Side-chain swaps in a nanobody against a Campylobacter Arm DNA-binding domain-containing protein

The target is an Arm DNA-binding domain-containing protein from Campylobacter sp., possibly just one domain of it: MQVKQAKPKEKEYLLGDGGNLFVRIRPNGSKYFEVIVRINSKKRRIFLSDATIISLEQARKLCEKELIRLKGLPKGMEKQN

The starting nanobody, numbered sequentially along the chain like the target: QVQLQESGGGLVQAGGSLRLSCAAAGRPFSDLPMGWFRQAPGKEREFVGTMIVIYGITYYADSVKGRFIISRDNAKNTVYLQMNSLKPEDTAVYYCAARDRIYDGGDSSYYWGQGTQVTVSS

The predicted pose of the binder on its target:
Amino acid sequence: MQVKQAKPKEKEYLLGDGGNLFVRIRPNGSKYFEVIVRINSKKRRIFLSDATIISLEQARKLCEKELIRLKGLPKGMEKQN
Amino acid sequence: QVQLQESGGGLVQAGGSLRLSCAAAGRPFSDLPMGWFRQAPGKEREFVGTMIVIYGITYYADSVKGRFIISRDNAKNTVYLQMNSLKPEDTAVYYCAARDRIYDGGDSSYYWGQGTQVTVSS
């Protein structure tokens, strides 16, 4: 995944890292690392960081932490305010 | 629905310290990504540091590493920026920012505070 070389297009698009980690490139030039998962048949986008703030390697570590957190939570603790 | 209020700015001599506060109203901070940015006159707003609050992990711009420390007080719904060994180059309006952690399909906007001026004299 070549985050630094990715250029904005007319519509936003995703670059995948092979798993749940993605970079979203917006038409205005903004780039974000995010985790995309399905939870209860619903696609969730989880913001990690601007792609200018952290490296791809740091984003991969954060993605792993997020996936572990989502799998490790008891059902009731996920809900809920 | 989050409102952010910065405080703690002022005039300080080079080598001095200041602590900025960012108080939130509306929602608890505990799971929102939080960041500090700054803008000097005639320059674009630049990243200073962020805390990924749910993990307690911080990242800093190279220009401030070792001098600035982000911390939080969940009971007061407040994030702090401790600025040590200040230089004239740190002179700027400092902004607190937050984002939603989970979003569907749209652009998650930053919530911005109004800014607080920090002036470092030589």

The structures and all effects on binding come from a prediction model, so treat them as plausible guesses rather than measurements.

1. R99A in CDR3 is predicted to weaken binding relative to the starting design, our initial reference. Binder Arg99 lies against target Tyr32 and Phe47. With alanine the complex cannot be placed reliably, perhaps because those rings need a longer partner.

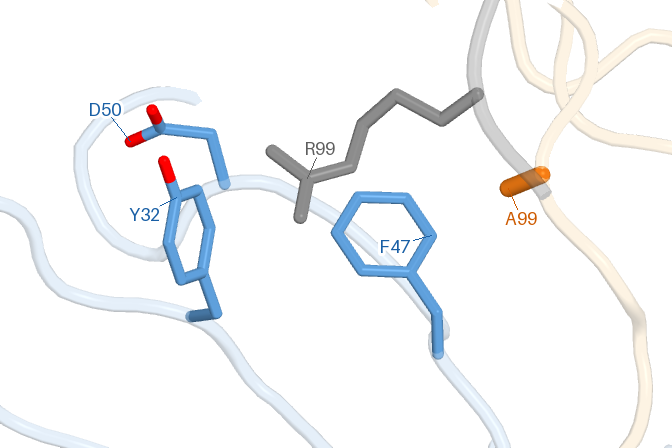
R99A beside target Tyr32, Phe47 and Asp50, with the old side chain gray, the new one orange and target residues blue. Only one of the repeated predictions is pictured each time, with dashes for its possible hydrogen bonds; only those that persist from model to model count as bonds in the text.

2. G105Q in CDR3 leaves the ranking about the same. Glycine and glutamine both merely graze target Arg45, so the added side chain finds little to do.

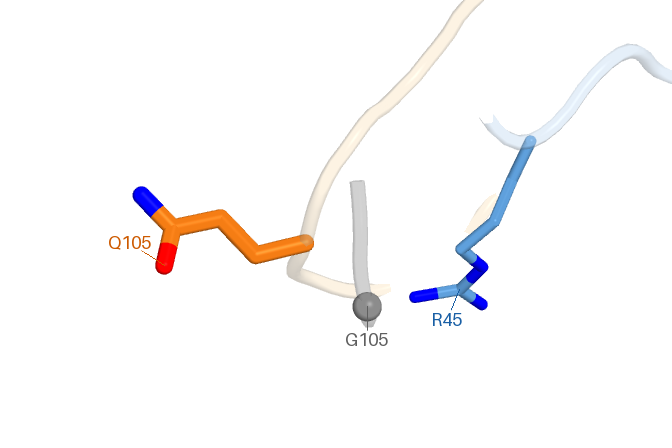
G105Q beside target Arg45.

3. Y110K in CDR3 ranks level with the reference. A hydrogen bond to target Asp50 becomes a salt bridge, apparently an even trade.

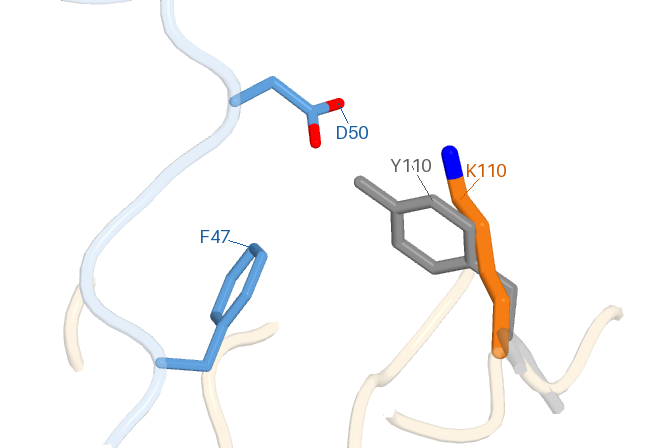
Y110K with target Phe47 and Asp50.

4. D104N+Y110Q, both in CDR3, makes little predicted difference. The binder's Asp104 salt bridge to target Arg44 becomes a hydrogen bond, and its new Gln110 keeps no steady hold on target Asp50. Neither original interaction seems indispensable here.

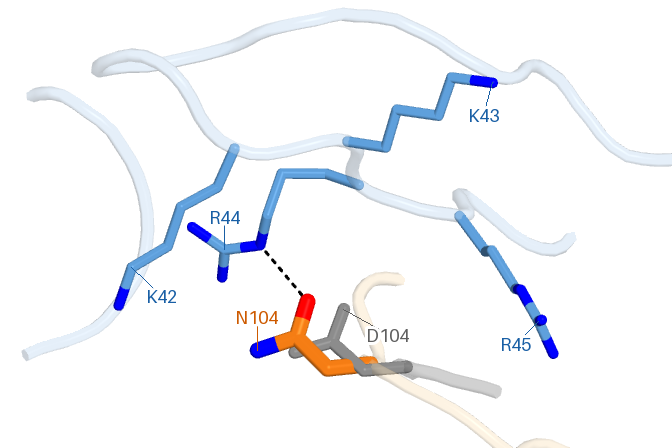
D104N near target Lys42, Lys43, Arg44 and Arg45.

5. R99K is neutral in the calculation. Lysine rests on target Tyr32 and Phe47 as arginine does. Given the alanine result, this position seems to need length, positive charge or both.

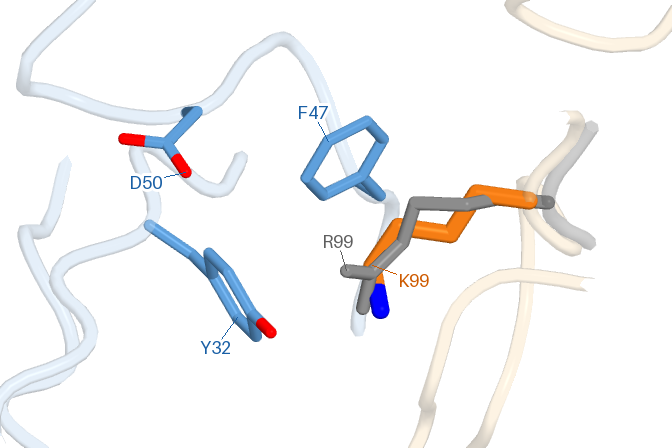
R99K with target Tyr32, Phe47 and Asp50.

6. I52L in CDR2 ranks alongside the reference. Isoleucine sits against target Leu62, whereas leucine only brushes it and target Leu48. Gains nearby, such as binder Tyr55 meeting target Leu48, may offset the losses.

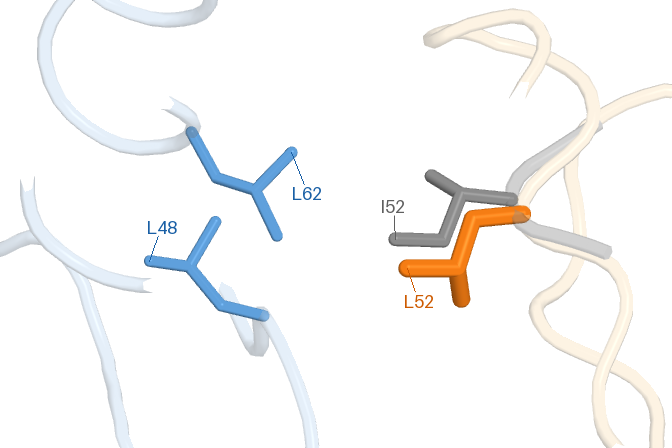
I52L beside target Leu48 and Leu62.

7. T50L+Y103Q is predicted to strengthen binding and becomes the reference. In CDR2, Leu50 makes a hydrophobic contact with target Ile53, which threonine hardly reaches. In CDR3, Gln103 loses tyrosine's hydrogen bond to target Glu34, but keeps the packing against target Arg45 and Phe47 and the backbone pairing with Arg45. Binder Gln103, Asp104 and Asp107 all gain polar contacts with that arginine. This candidate cannot separate the two swaps' contributions.

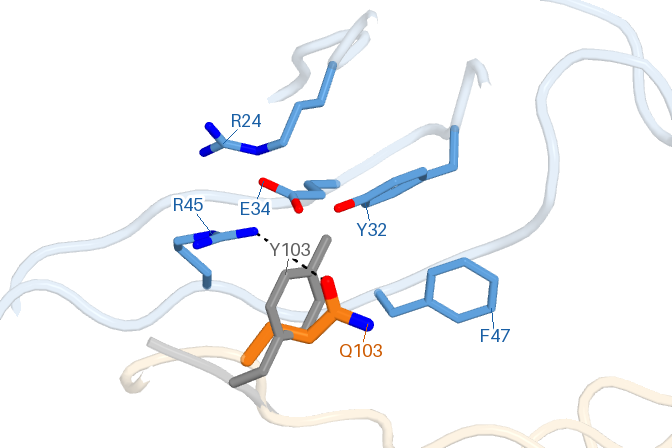
Y103Q among target Tyr32, Glu34, Arg45 and Phe47.

8. D104L is disfavored by the calculation. Aspartate forms a salt bridge with target Arg44 and a hydrogen bond to the target Arg45 backbone, and leucine can supply neither. Since asparagine is tolerated in candidate 4, polarity may matter more than charge.

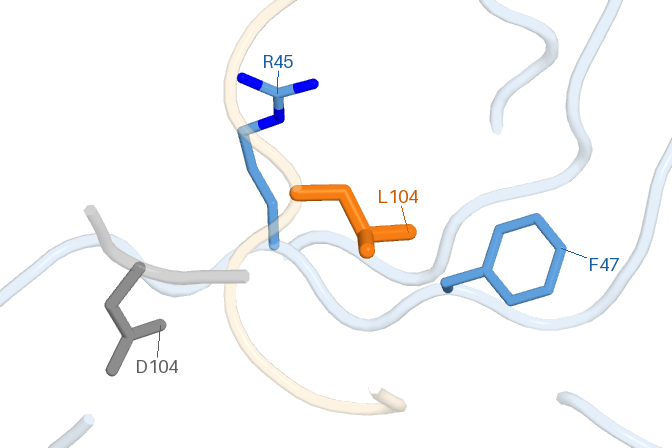
D104L near target Arg45 and Phe47, with the old binder overlaid on the new pose.

9. D100L in CDR3 ranks lower. Both residues only skim target Phe47, so direct contacts do not explain it. Binder Asp104 loses its bond to the target Arg45 backbone, hinting at a change in loop shape.

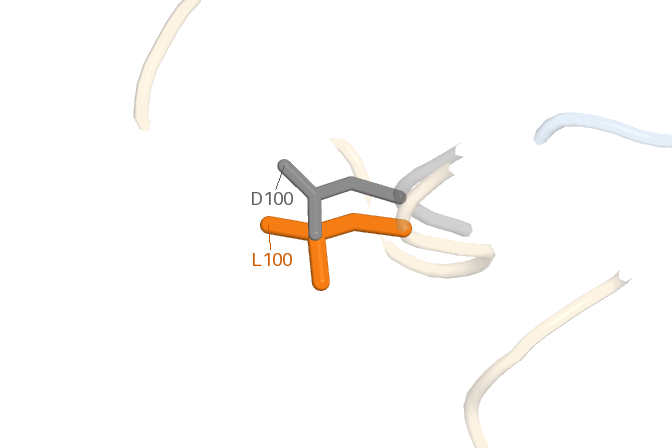
D100L, with no target residue close enough to draw.

10. I52H has little predicted effect. Histidine leaves target Leu62 to lie against target Leu48 and hydrogen-bond to its backbone. Losses elsewhere, including binder Leu50's contact with target Ile53, may cancel that gain.

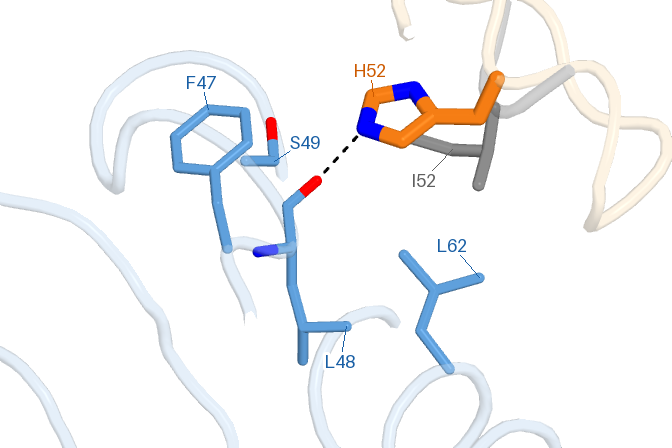
I52H with target Phe47, Leu48, Ser49 and Leu62.

11. D107W in CDR3 ranks about the same. Aspartate forms salt bridges with target Arg26 and Arg45, but sits near the like charges of target Glu12 and Glu34. Tryptophan gives up both attraction and repulsion to rest on target Arg26 and Tyr32, while binder Arg99 loses contact with that tyrosine.

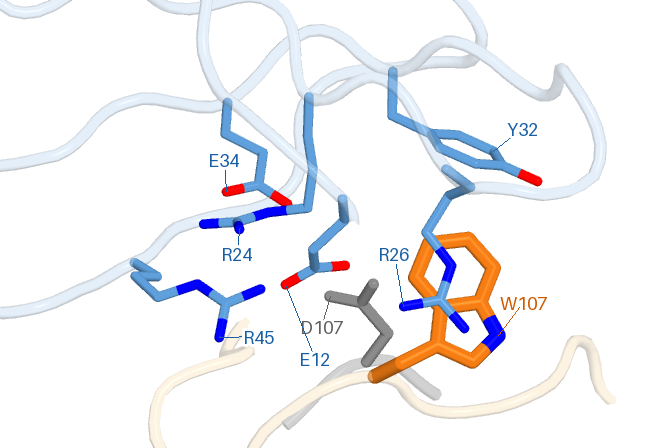
D107W among target Glu12, Arg26, Tyr32, Glu34 and Arg45.

12. D107N is predicted to boost binding and is carried forward. Asparagine replaces the salt bridges with hydrogen bonds to target Glu12, Tyr32 and Arg45, and binder Gln103 gains bonds to target Tyr32 and Glu34. A neutral amide both donates and accepts hydrogen bonds, which probably suits this patch of mixed charge better than an acid or a bulky ring.

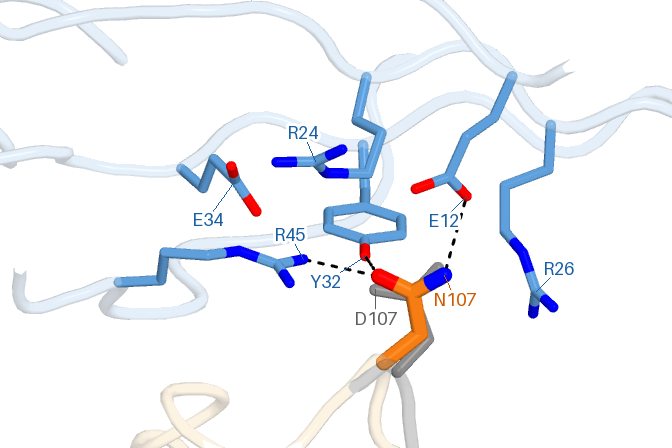
D107N among target Glu12, Arg26, Tyr32, Glu34 and Arg45.

13. I57E+Y59M in CDR2 ranks far lower. Binder Glu57 gains a salt bridge with target Lys65 and touches target Leu62. However, where binder Tyr59 covers target Ile54, Gln58 and Leu62, methionine keeps only the first, and binder Ile52 also loses target Leu62. Poorer packing may outweigh the new charge pair, though neither swap is tested alone.

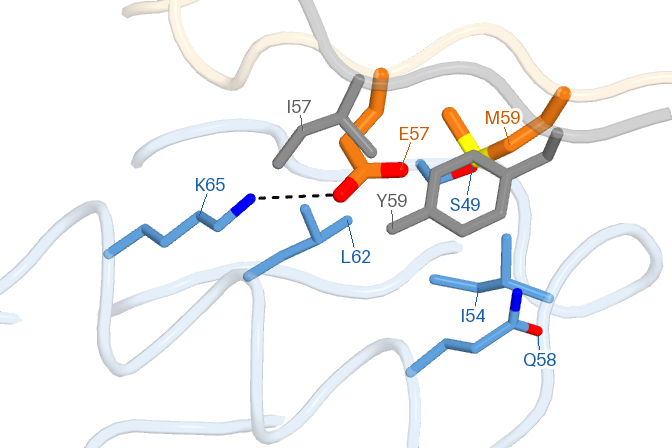
I57E+Y59M with target Ile54, Gln58, Leu62 and Lys65.

14. G106M in CDR3 is predicted to diminish binding. Glycine lightly touches target Arg45, methionine finds no stable partner, and binder Gln103 loses its bonds to target Tyr32 and Glu34. The loop may need glycine's small size or flexibility here.

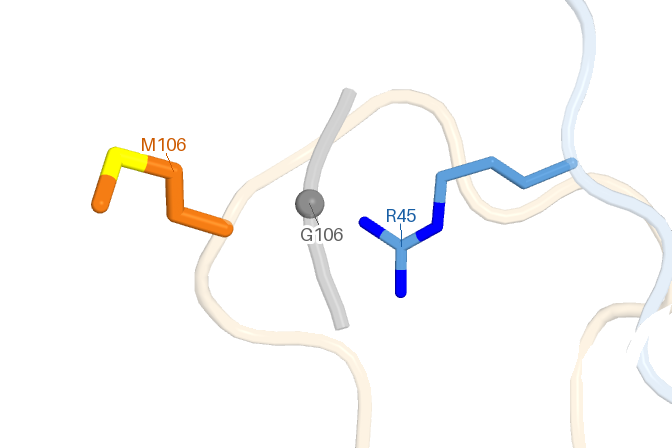
G106M beside target Arg45.

15. L50R is disfavored. Arginine hydrogen-bonds to target Ser49 and the target Leu48 backbone, but abandons target Ile53, while binder Gln103 loses its bond to target Glu34. The new polar contacts apparently do not repay those losses.

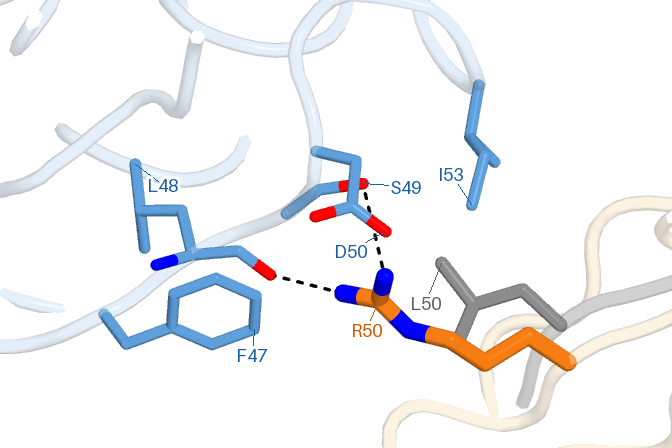
L50R with target Leu48, Ser49 and Ile53.

16. Q103Y, which restores the original residue, ranks far lower. Tyrosine keeps the bond to target Glu34 and the backbone pairing with target Arg45, but loses target Tyr32. Binder Asp104 and Asn107 also shed hydrogen bonds. This isolates a preference for glutamine in the current reference, probably because it fits the surrounding polar network better.

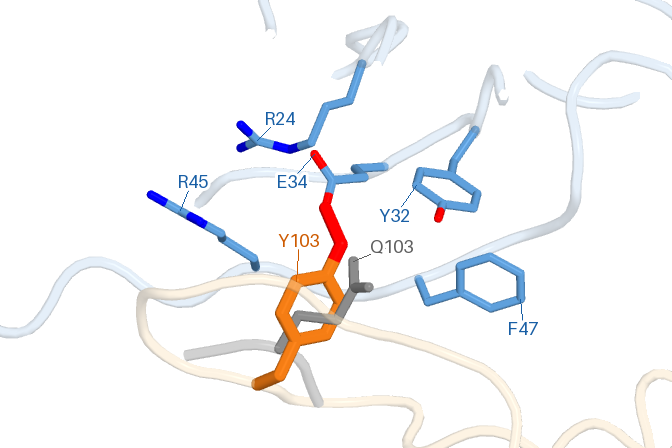
Q103Y among target Tyr32, Glu34, Arg45 and Phe47.

17. P33I in CDR1 is strongly favored by the calculation and joins the reference. Both residues lie against target Phe47. Binder Tyr55 gains a hydrogen bond to target Arg69, while other contacts disappear, including its bond to the target Glu66 backbone. Isoleucine may fit the ring better or free the backbone from proline's constraint, but the contacts alone do not explain so large a gain.

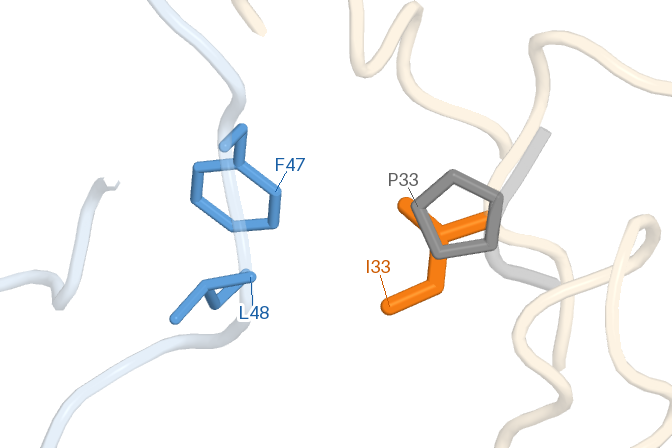
P33I beside target Phe47 and Leu48.

18. Q103Y+N107D is predicted to weaken binding greatly. Binder Tyr103 keeps most of glutamine's partners, but Asp107 loses asparagine's bonds to target Glu12, Tyr32 and Arg45, and binder Tyr110 releases target Asp50. The result agrees with candidates 12 and 16, without showing each swap's share.

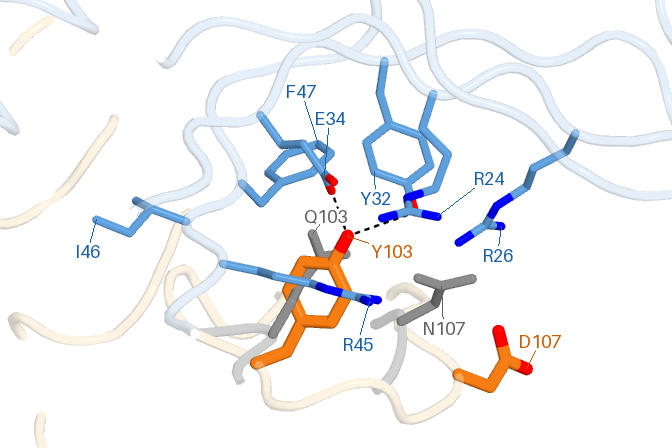
Q103Y+N107D among target Arg26, Tyr32, Glu34, Arg45 and Phe47.

19. R101W in CDR3 ranks far below the reference. Arginine lies against target Ile46, hydrogen-bonds to the target Phe47 backbone and forms a salt bridge with target Glu66, despite the nearby positive charge of target Arg69. Tryptophan yields no dependable binding geometry, plausibly because a rigid, neutral ring cannot fill all those roles.

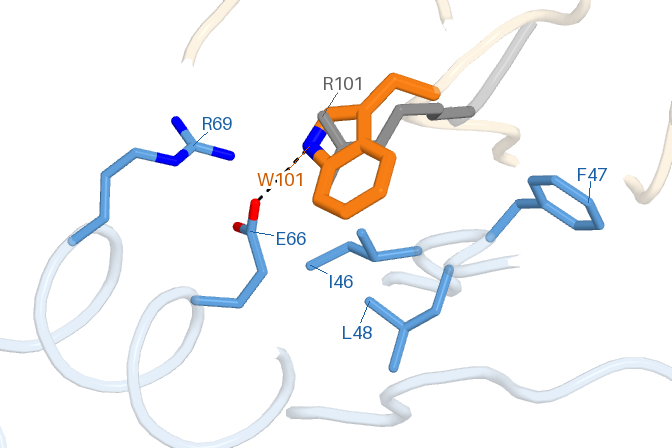
R101W with target Ile46, Phe47, Glu66 and Arg69.

The best design is candidate 17, which carries P33I+T50L+Y103Q+D107N, ranks far above the start and has a confidently predicted interface: QVQLQESGGGLVQAGGSLRLSCAAAGRPFSDLIMGWFRQAPGKEREFVGLMIVIYGITYYADSVKGRFIISRDNAKNTVYLQMNSLKPEDTAVYYCAARDRIQDGGNSSYYWGQGTQVTVSS

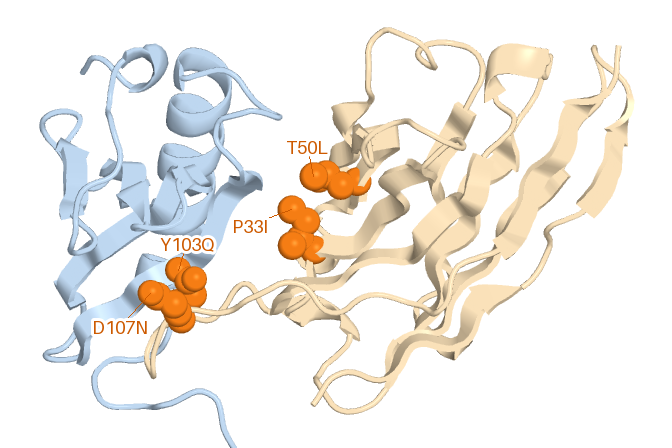
The final complex, with the target pale blue, the binder pale orange and side chains that differ from the start as orange spheres.

The predictions favor a CDR3 that pairs its backbone with the target strand at Arg45 and Phe47, with binder Arg101 also reaching target Glu66. They prefer neutral amides at binder positions 103 and 107, facing the mixed charges around target Tyr32. Binder position 104 does best with a polar group for target Arg44, and position 99 with a long, basic side chain near target Phe47.

Outside CDR3, the predictions favor hydrophobic packing: binder Ile33 on target Phe47, and probably binder Leu50 on target Ile53, though leucine is never compared with threonine alone. Binder Tyr55, Ile57 and Tyr59 cover the target's helical face from Gln58 to Arg69. Binder positions 52, 105 and 110 tolerate the swaps tried, without predicted gain.

On the binder, the calculation argues against alanine at 99, leucine at 100 or 104, tryptophan at 101, a return to tyrosine at 103 and methionine at 106. It also disfavors L50R and I57E+Y59M, which suggests that a new hydrogen bond or salt bridge is a poor trade on this surface when it costs existing packing.